User: The target is a DUF2470 domain-containing protein from Cyanophyceae.

Target sequence: MSEPISELISAAVGDRICAHMNKDHADAVLIYAQFYGQEQNASHALMESVTAEAMTLKVQSETGEKRVQVPFVPPLVDAKEAHHRLVELLKAARSAGSES

Starting nanobody, numbered sequentially along the chain: QVQLVETGGGLVQAGGSLRLSCVASGGISSIIAVGWFRQAPGKERDFVAGIYLKYGITYYQDSVKGRFTISRDNAKNTVYLQMNSLKPEDTAVYYCKAILRGGLRDFESNAVWGRGTLVTVSS

All structures and binding outcomes here are predictions, untested by experiment.

The first variant has Y to K at positions 52 and 55, and N to Y at position 110. Binder Y52 touches target Y36, V73 and L89 and hydrogen-bonds to the P71 and V73 backbone. Binder Y55 meets target F35, and binder N110 hydrogen-bonds to target Q69. Keep, cut, or indifferent?

Model: Cut; predicted binding worsens. No reliable pose emerges, perhaps because charged lysines suit this hydrophobic patch poorly. The start remains the parent sequence.

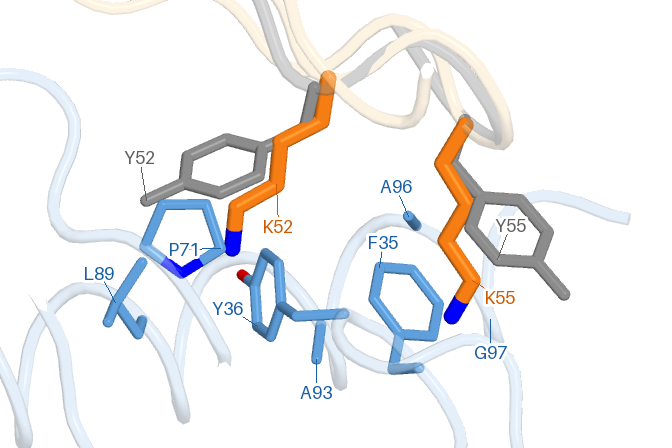
Y to K at positions 52 and 55 near target F35, Y36 and L89, with old side chains gray, new ones orange and target residues blue. Only one of the repeated predictions is pictured each time, with dashes for its possible hydrogen bonds; some don't hold up in repeat predictions, and the text doesn't count them.

User: Would K to H at position 97, R to Y at position 101 and L to I at position 104 be a step backward? Binder K97 has no stable contact, L104 grazes target Q69, and R101 bonds to target E39 and the Q38 backbone, near positively charged K66.

Model: No, the prediction is more like standing still, so the parent sequence stays. Binder Y101 touches target G37 and V68 and hydrogen-bonds to E39, while binder I104 meets target R67. These gains may offset the lost salt bridge.

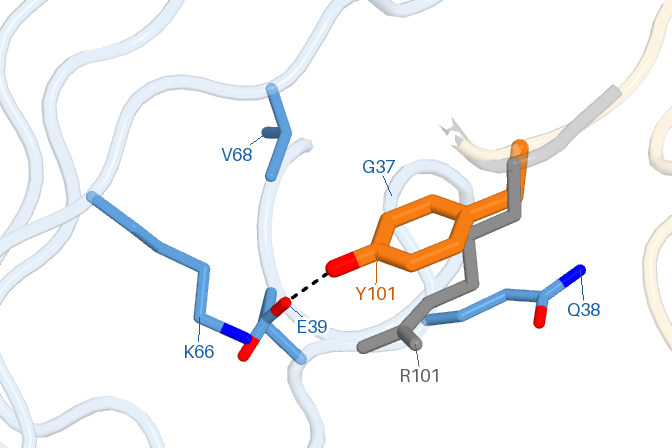
R to Y at position 101, near target G37, E39 and V68.

User: True or false: G to M at position 50 with Y to W at position 55 weakens predicted binding. The glycine skims target V73; the tyrosine rests on target F35.

Model: True, modelled binding is weaker. The placement is uncertain, so crowding by the larger side chains is only a guess.

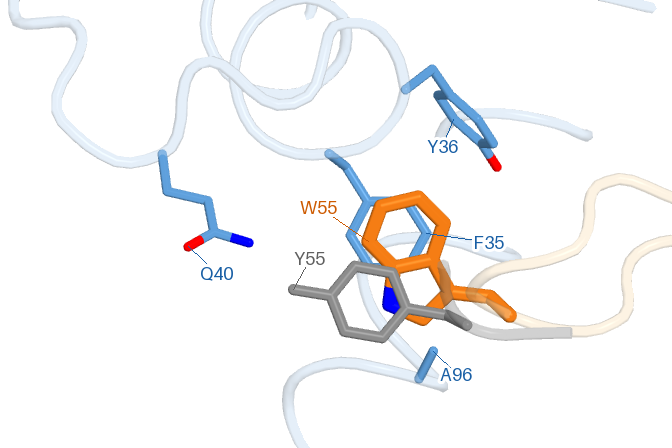
Y to W at position 55, near target F35 and Y36.

User: Give me a call on K to G at position 54 with E to Y at position 108. The lysine brushes target Q38 and Q40; the glutamate lies near target E53.

Model: Keep; predicted binding improves greatly, making this the parent sequence. Neither new residue makes much contact, but binder I57 gains target A96, and binder Y59 gains target R85 and a hydrogen bond to E88. Removing charge repulsion, shedding a long side chain, or both may let the binder settle better.

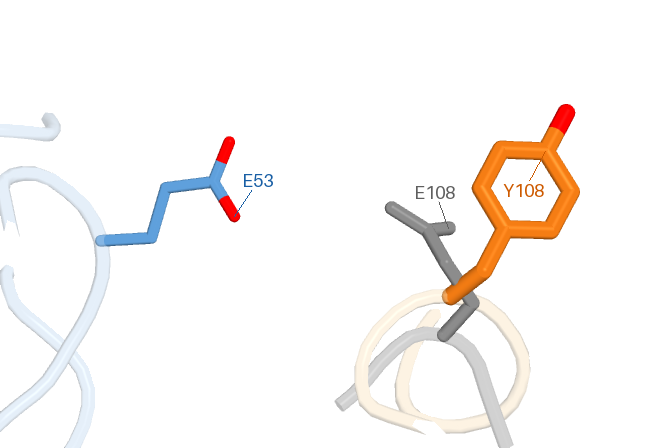
E to Y at position 108, near target E53.

User: Would A to I at position 33 with Y to G at position 52 be a setback? The alanine grazes target P71 and V73; the tyrosine bonds to their backbone and contacts them, Y36 and L89.

Model: Yes, predicted binding worsens sharply, with no dependable pose. Glycine supplies neither ring nor hydroxyl, a plausible cause, though the isoleucine may contribute.

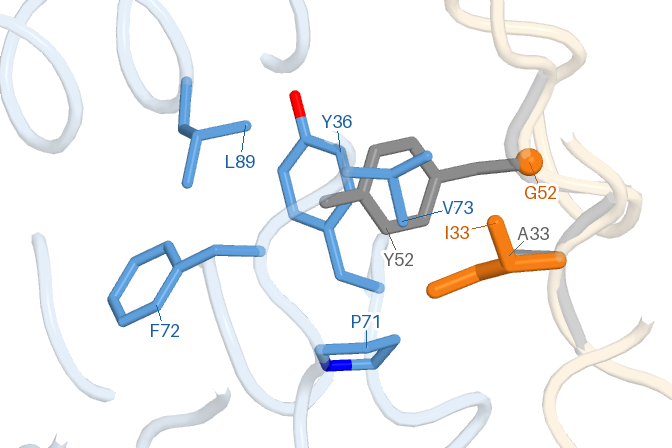
Y to G at position 52 and A to I at position 33, near target Y36, P71 and V73.

User: True or false: Y to I at position 52, Y to V at position 55 and F to N at position 107 weaken predicted binding. Besides Y52's contacts, binder Y55 engages target F35 and Q40, and binder F107 covers target E53, A54 and Q69.

Model: True, it is predicted weaker. The pose shifts: binder I52 retains only target P71, V55 meets target Y36, and N107 skims target T56 and Q69. The smaller residues probably cannot replace three broad aromatic surfaces.

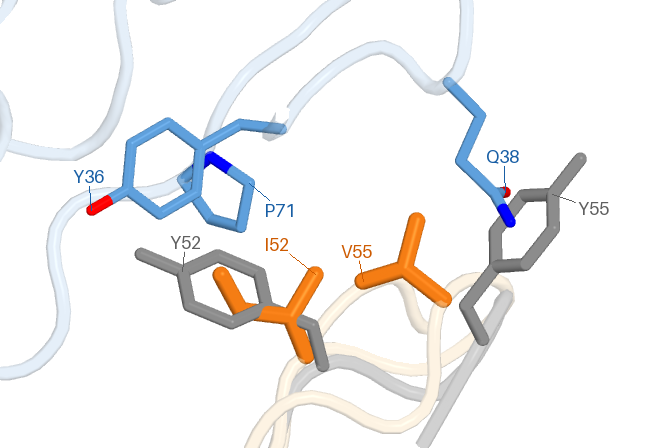
Y to I at position 52 and Y to V at position 55, near target Y36 and P71.

User: Keep, cut, or indifferent on Y to H at position 52, R to K at position 101 and Y to G at position 108? Binder Y52 occupies its hydrophobic patch, R101 now just brushes target Q38, and Y108 has no consistent partner.

Model: Cut; computed binding is far worse, and the pose is unresolved. Histidine may be too short and polar to replace tyrosine, but its effect is not isolated.

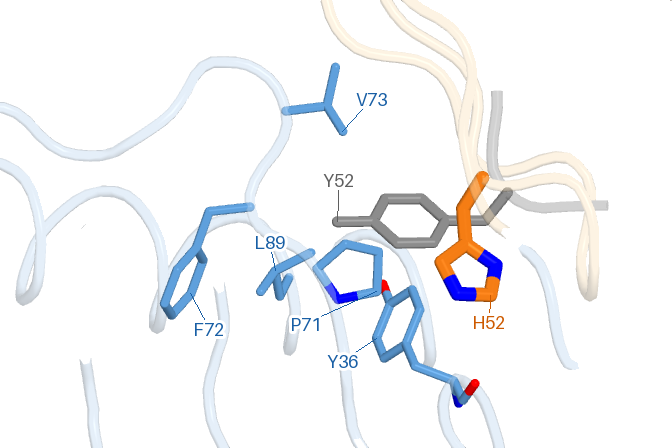
Y to H at position 52, near target Y36, P71 and L89.

User: Would I to W at position 57 with R to F at position 101 be a step backward? The isoleucine nestles against target Y36, A92, A93 and A96; the arginine grazes target Q38.

Model: Yes, a large one in predicted binding. No trustworthy pose explains it, though tryptophan may be too bulky against that helix.

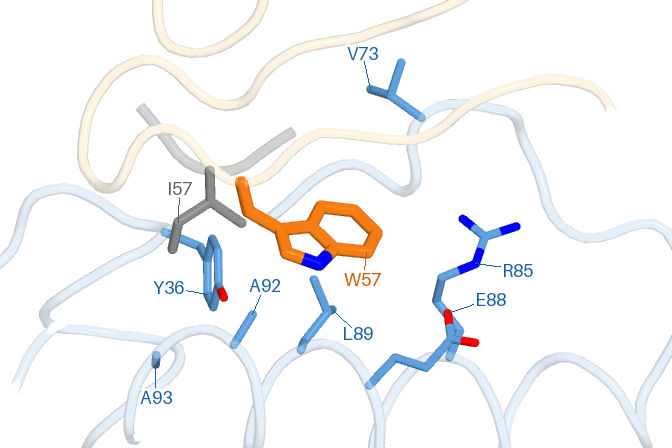
I to W at position 57, near target Y36, L89 and A92.

User: True or false: G to R at position 54 with R to K at position 101 weakens predicted binding. Both existing residues lightly touch target Q38.

Model: True, it is expected to be much weaker. Binder R54 contacts target Q38 and hydrogen-bonds to Q40, but binder Y59 loses its bond to target E88, and L104 leaves target T56 and Q69. The local gains may disturb the fit elsewhere.

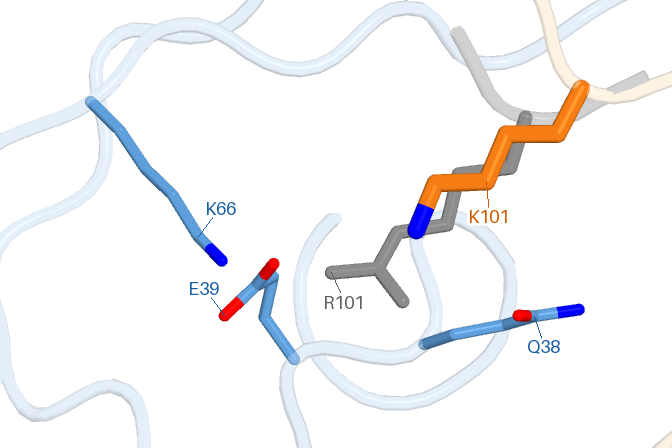
R to K at position 101, near target Q38, E39 and K66.

User: Give me a call on G to L at position 50 with I to F at position 57. The glycine skims target V73; the isoleucine meets target Y36 and the helix alanines.

Model: Cut; predicted binding falls steeply, without a convincing pose. Both replacements add bulk, suggesting limited room at one or both sites.

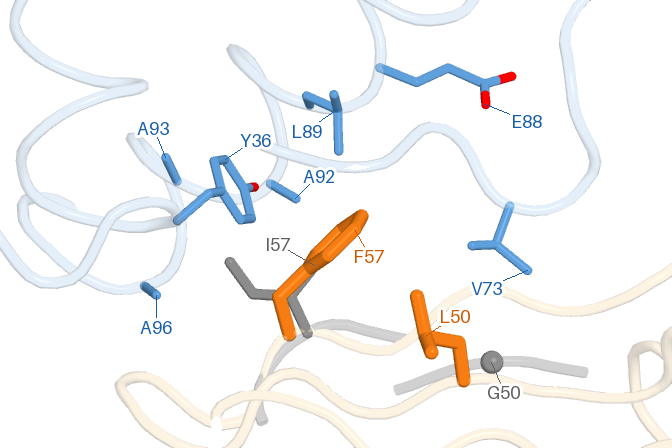
I to F at position 57 and G to L at position 50, near target Y36, V73 and A92.

User: Would I to L at position 32 with A to V at position 33 be a step backward? The isoleucine contacts target P71; the alanine scarcely reaches target P71 and V73.

Model: No, a large predicted step forward, and this becomes the parent sequence. Binder L32 adds target Q38, while V33 sits against target P71 and V73. Binder Y52 gives up target V73, but binder F37 and Y59 gain it, Y59 also bonding to its backbone. The reshaped hydrophobic pair probably fills spare space.

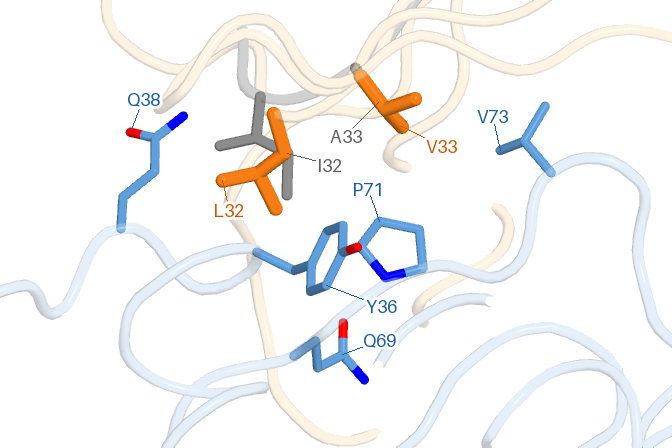
I to L at position 32 and A to V at position 33, near target Q38, P71 and V73.

User: True or false: G to K at position 54 with Y to S at position 108 weakens predicted binding. The glycine brushes target Q38; the tyrosine now rests on target E53.

Model: True, modelled binding is far weaker. Binder K54 makes only glancing contacts, S108 has no stable partner, and binder F37 loses target V73 and P74. Lysine may impede seating, although the missing ring could also matter.

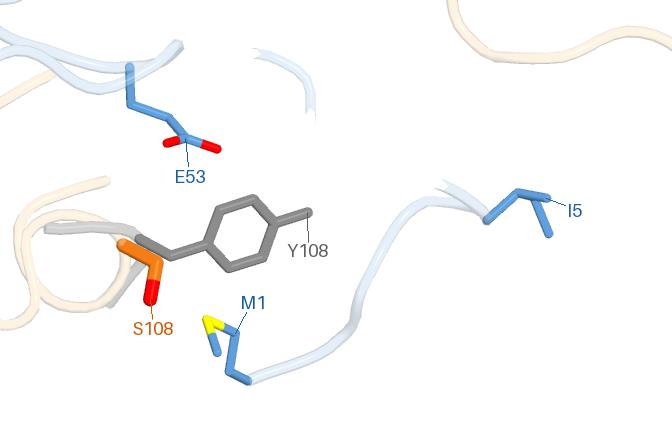
Y to S at position 108, near target M1, I5 and E53.

User: Keep, cut, or indifferent on T to I at position 58, G to S at position 103 and Y to G at position 108? Binder T58 has no lasting contact, G103 grazes target Q69, and Y108 meets target E53.

Model: Cut; predicted binding worsens greatly. No new residue holds a contact, and binder F37 again loses target V73 and P74, although binder R101 gains a salt bridge with target E39. Losing the tyrosine may contribute, but the replacements cannot be separated.

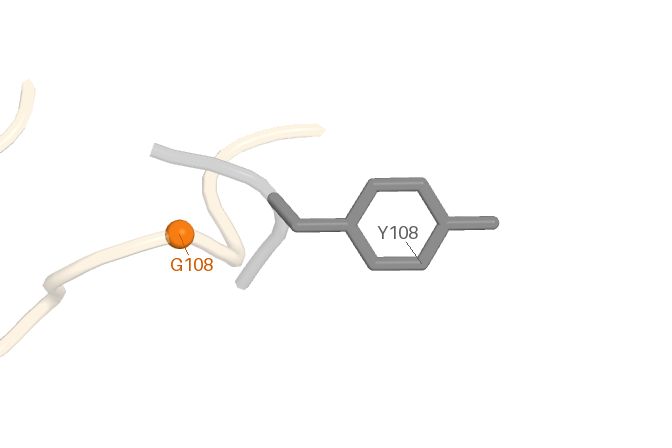
Y to G at position 108, with no target residue close enough to draw.

User: Would Y to V at position 52 with I to V at position 57 be a setback? The tyrosine engages target Y36, L89 and the P71 backbone; the isoleucine touches target F35, Y36 and the helix alanines.

Model: Yes, computed binding drops sharply, and no reliable pose remains. Valine may be too short at either site, and its side chain cannot hydrogen-bond.

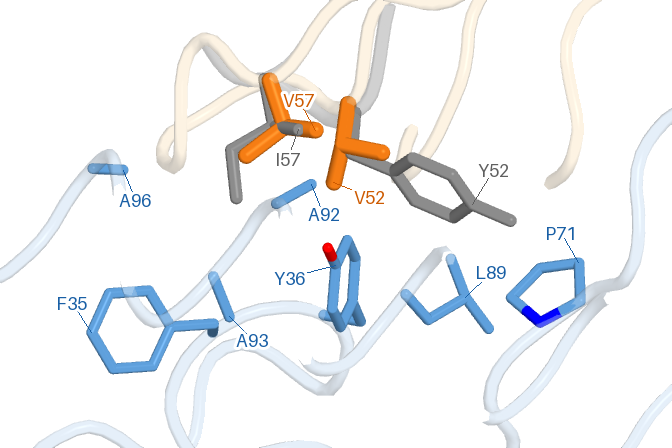
Y to V at position 52 and I to V at position 57, near target Y36, L89 and A92.

User: True or false: L to I at position 32, V to A at position 33 and Y to T at position 108 weaken predicted binding. The first two currently cover target Q38, P71 and V73, and the third meets target E53.

Model: True, it is predicted weaker. Binder I32 keeps only target P71, A33 makes faint contact, and T108 has no steady partner. Binder Y52 regains target V73 as F37 loses it, suggesting that positions 32 and 33 influence how their neighbours sit.

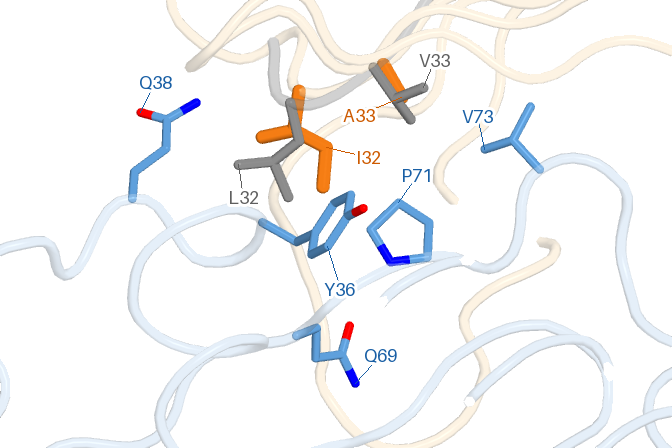
L to I at position 32 and V to A at position 33, near target Q38, P71 and V73.

User: Give me a call on I to L at position 28, I to V at position 31 and G to N at position 103. Binder I28 has no regular contact, I31 brushes target Q38, and G103 skims target Q69.

Model: Keep; predicted binding improves, giving a new parent sequence. The backbone of binder V31 hydrogen-bonds to target Q38, while L28 and N103 hold no stable contacts. That bond may help, though no replacement earns sole credit.

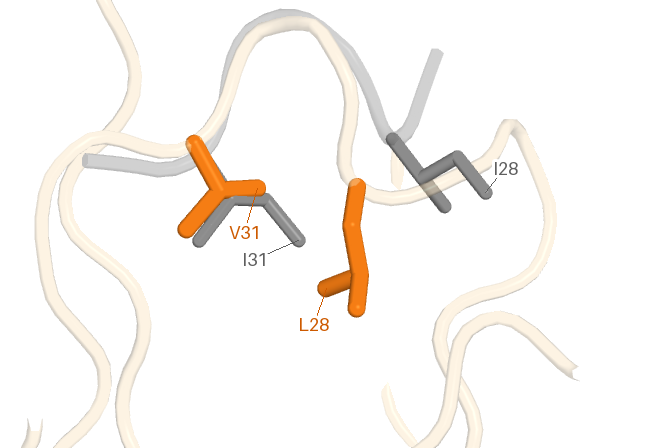
I to V at position 31 and I to L at position 28, with no target residue close enough to draw.

User: Would V to D at position 33 with Y to V at position 55 be a step backward? The existing valine contacts target P71 and V73; the tyrosine meets target F35.

Model: Yes, predicted binding is much worse, with no settled pose. Burying a charge against hydrophobic residues is probably costly, as losing the aromatic contact may be.

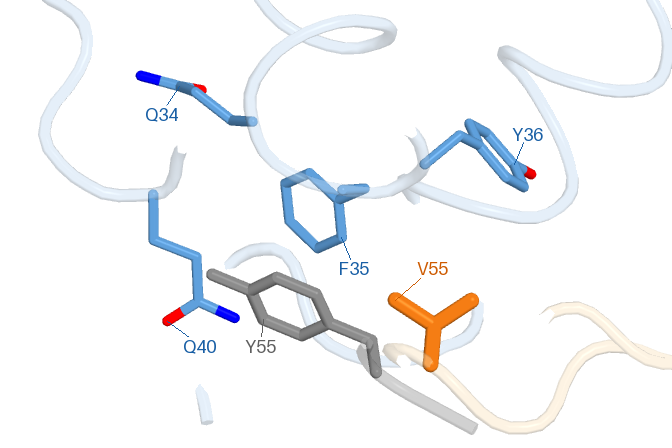
Y to V at position 55, near target F35 and Y36.

User: True or false: L to M at position 32 with G to P at position 54 weakens predicted binding. The leucine touches target Q38 and P71; the glycine grazes target Q38.

Model: True, modelled binding weakens. Binder M32 keeps only target P71, while P54 leans on target Q38. Proline may restrict a loop shape that glycine allows.

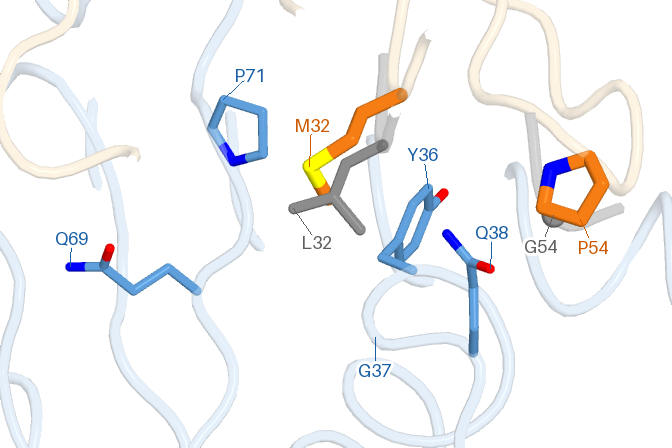
L to M at position 32 and G to P at position 54, near target Q38 and P71.

User: Which design is best overall, and what does this target want?

Model: The best is predicted to bind far better than the start. It carries I to L at positions 28 and 32, I to V at position 31, A to V at position 33, K to G at position 54, G to N at position 103 and E to Y at position 108.

Final sequence: QVQLVETGGGLVQAGGSLRLSCVASGGLSSVLVVGWFRQAPGKERDFVAGIYLGYGITYYQDSVKGRFTISRDNAKNTVYLQMNSLKPEDTAVYYCKAILRGNLRDFYSNAVWGRGTLVTVSS

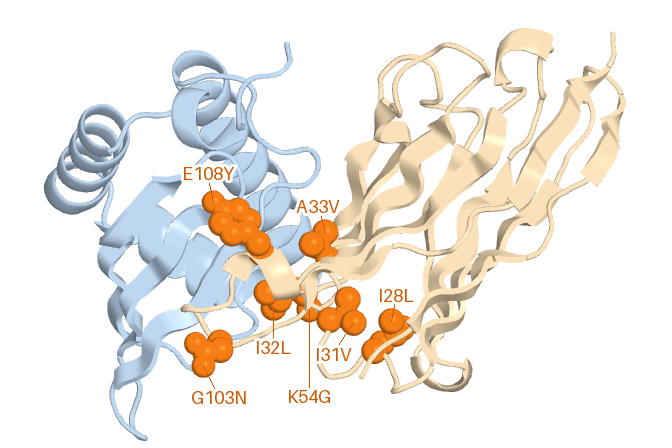
The final complex, with the target pale blue, the binder pale orange and side chains that differ from the start as orange spheres.

The predictions favor hydrophobic coverage of target P71, V73 and P74, supplied by the binder's aliphatic L32, V33 and I99 and aromatic F37, F47 and Y59. They favor tyrosine at binder position 52, reaching target Y36, L89 and the P71 backbone, tyrosine at 55 against target F35, and isoleucine at 57 against the helix alanines. Around this core, binder V31 and R101 hydrogen-bond to target Q38, while binder L104, F107, Y108 and N110 cover target E53, A54, R67 and Q69.

Because replacements always come in groups, single-position preferences remain inferences. On the binder, the predictions favor keeping glycine at 50 and 54, and avoiding charge at 33, an acid at 108, a larger or smaller residue at 57, and loss of the tyrosines at 52 and 55.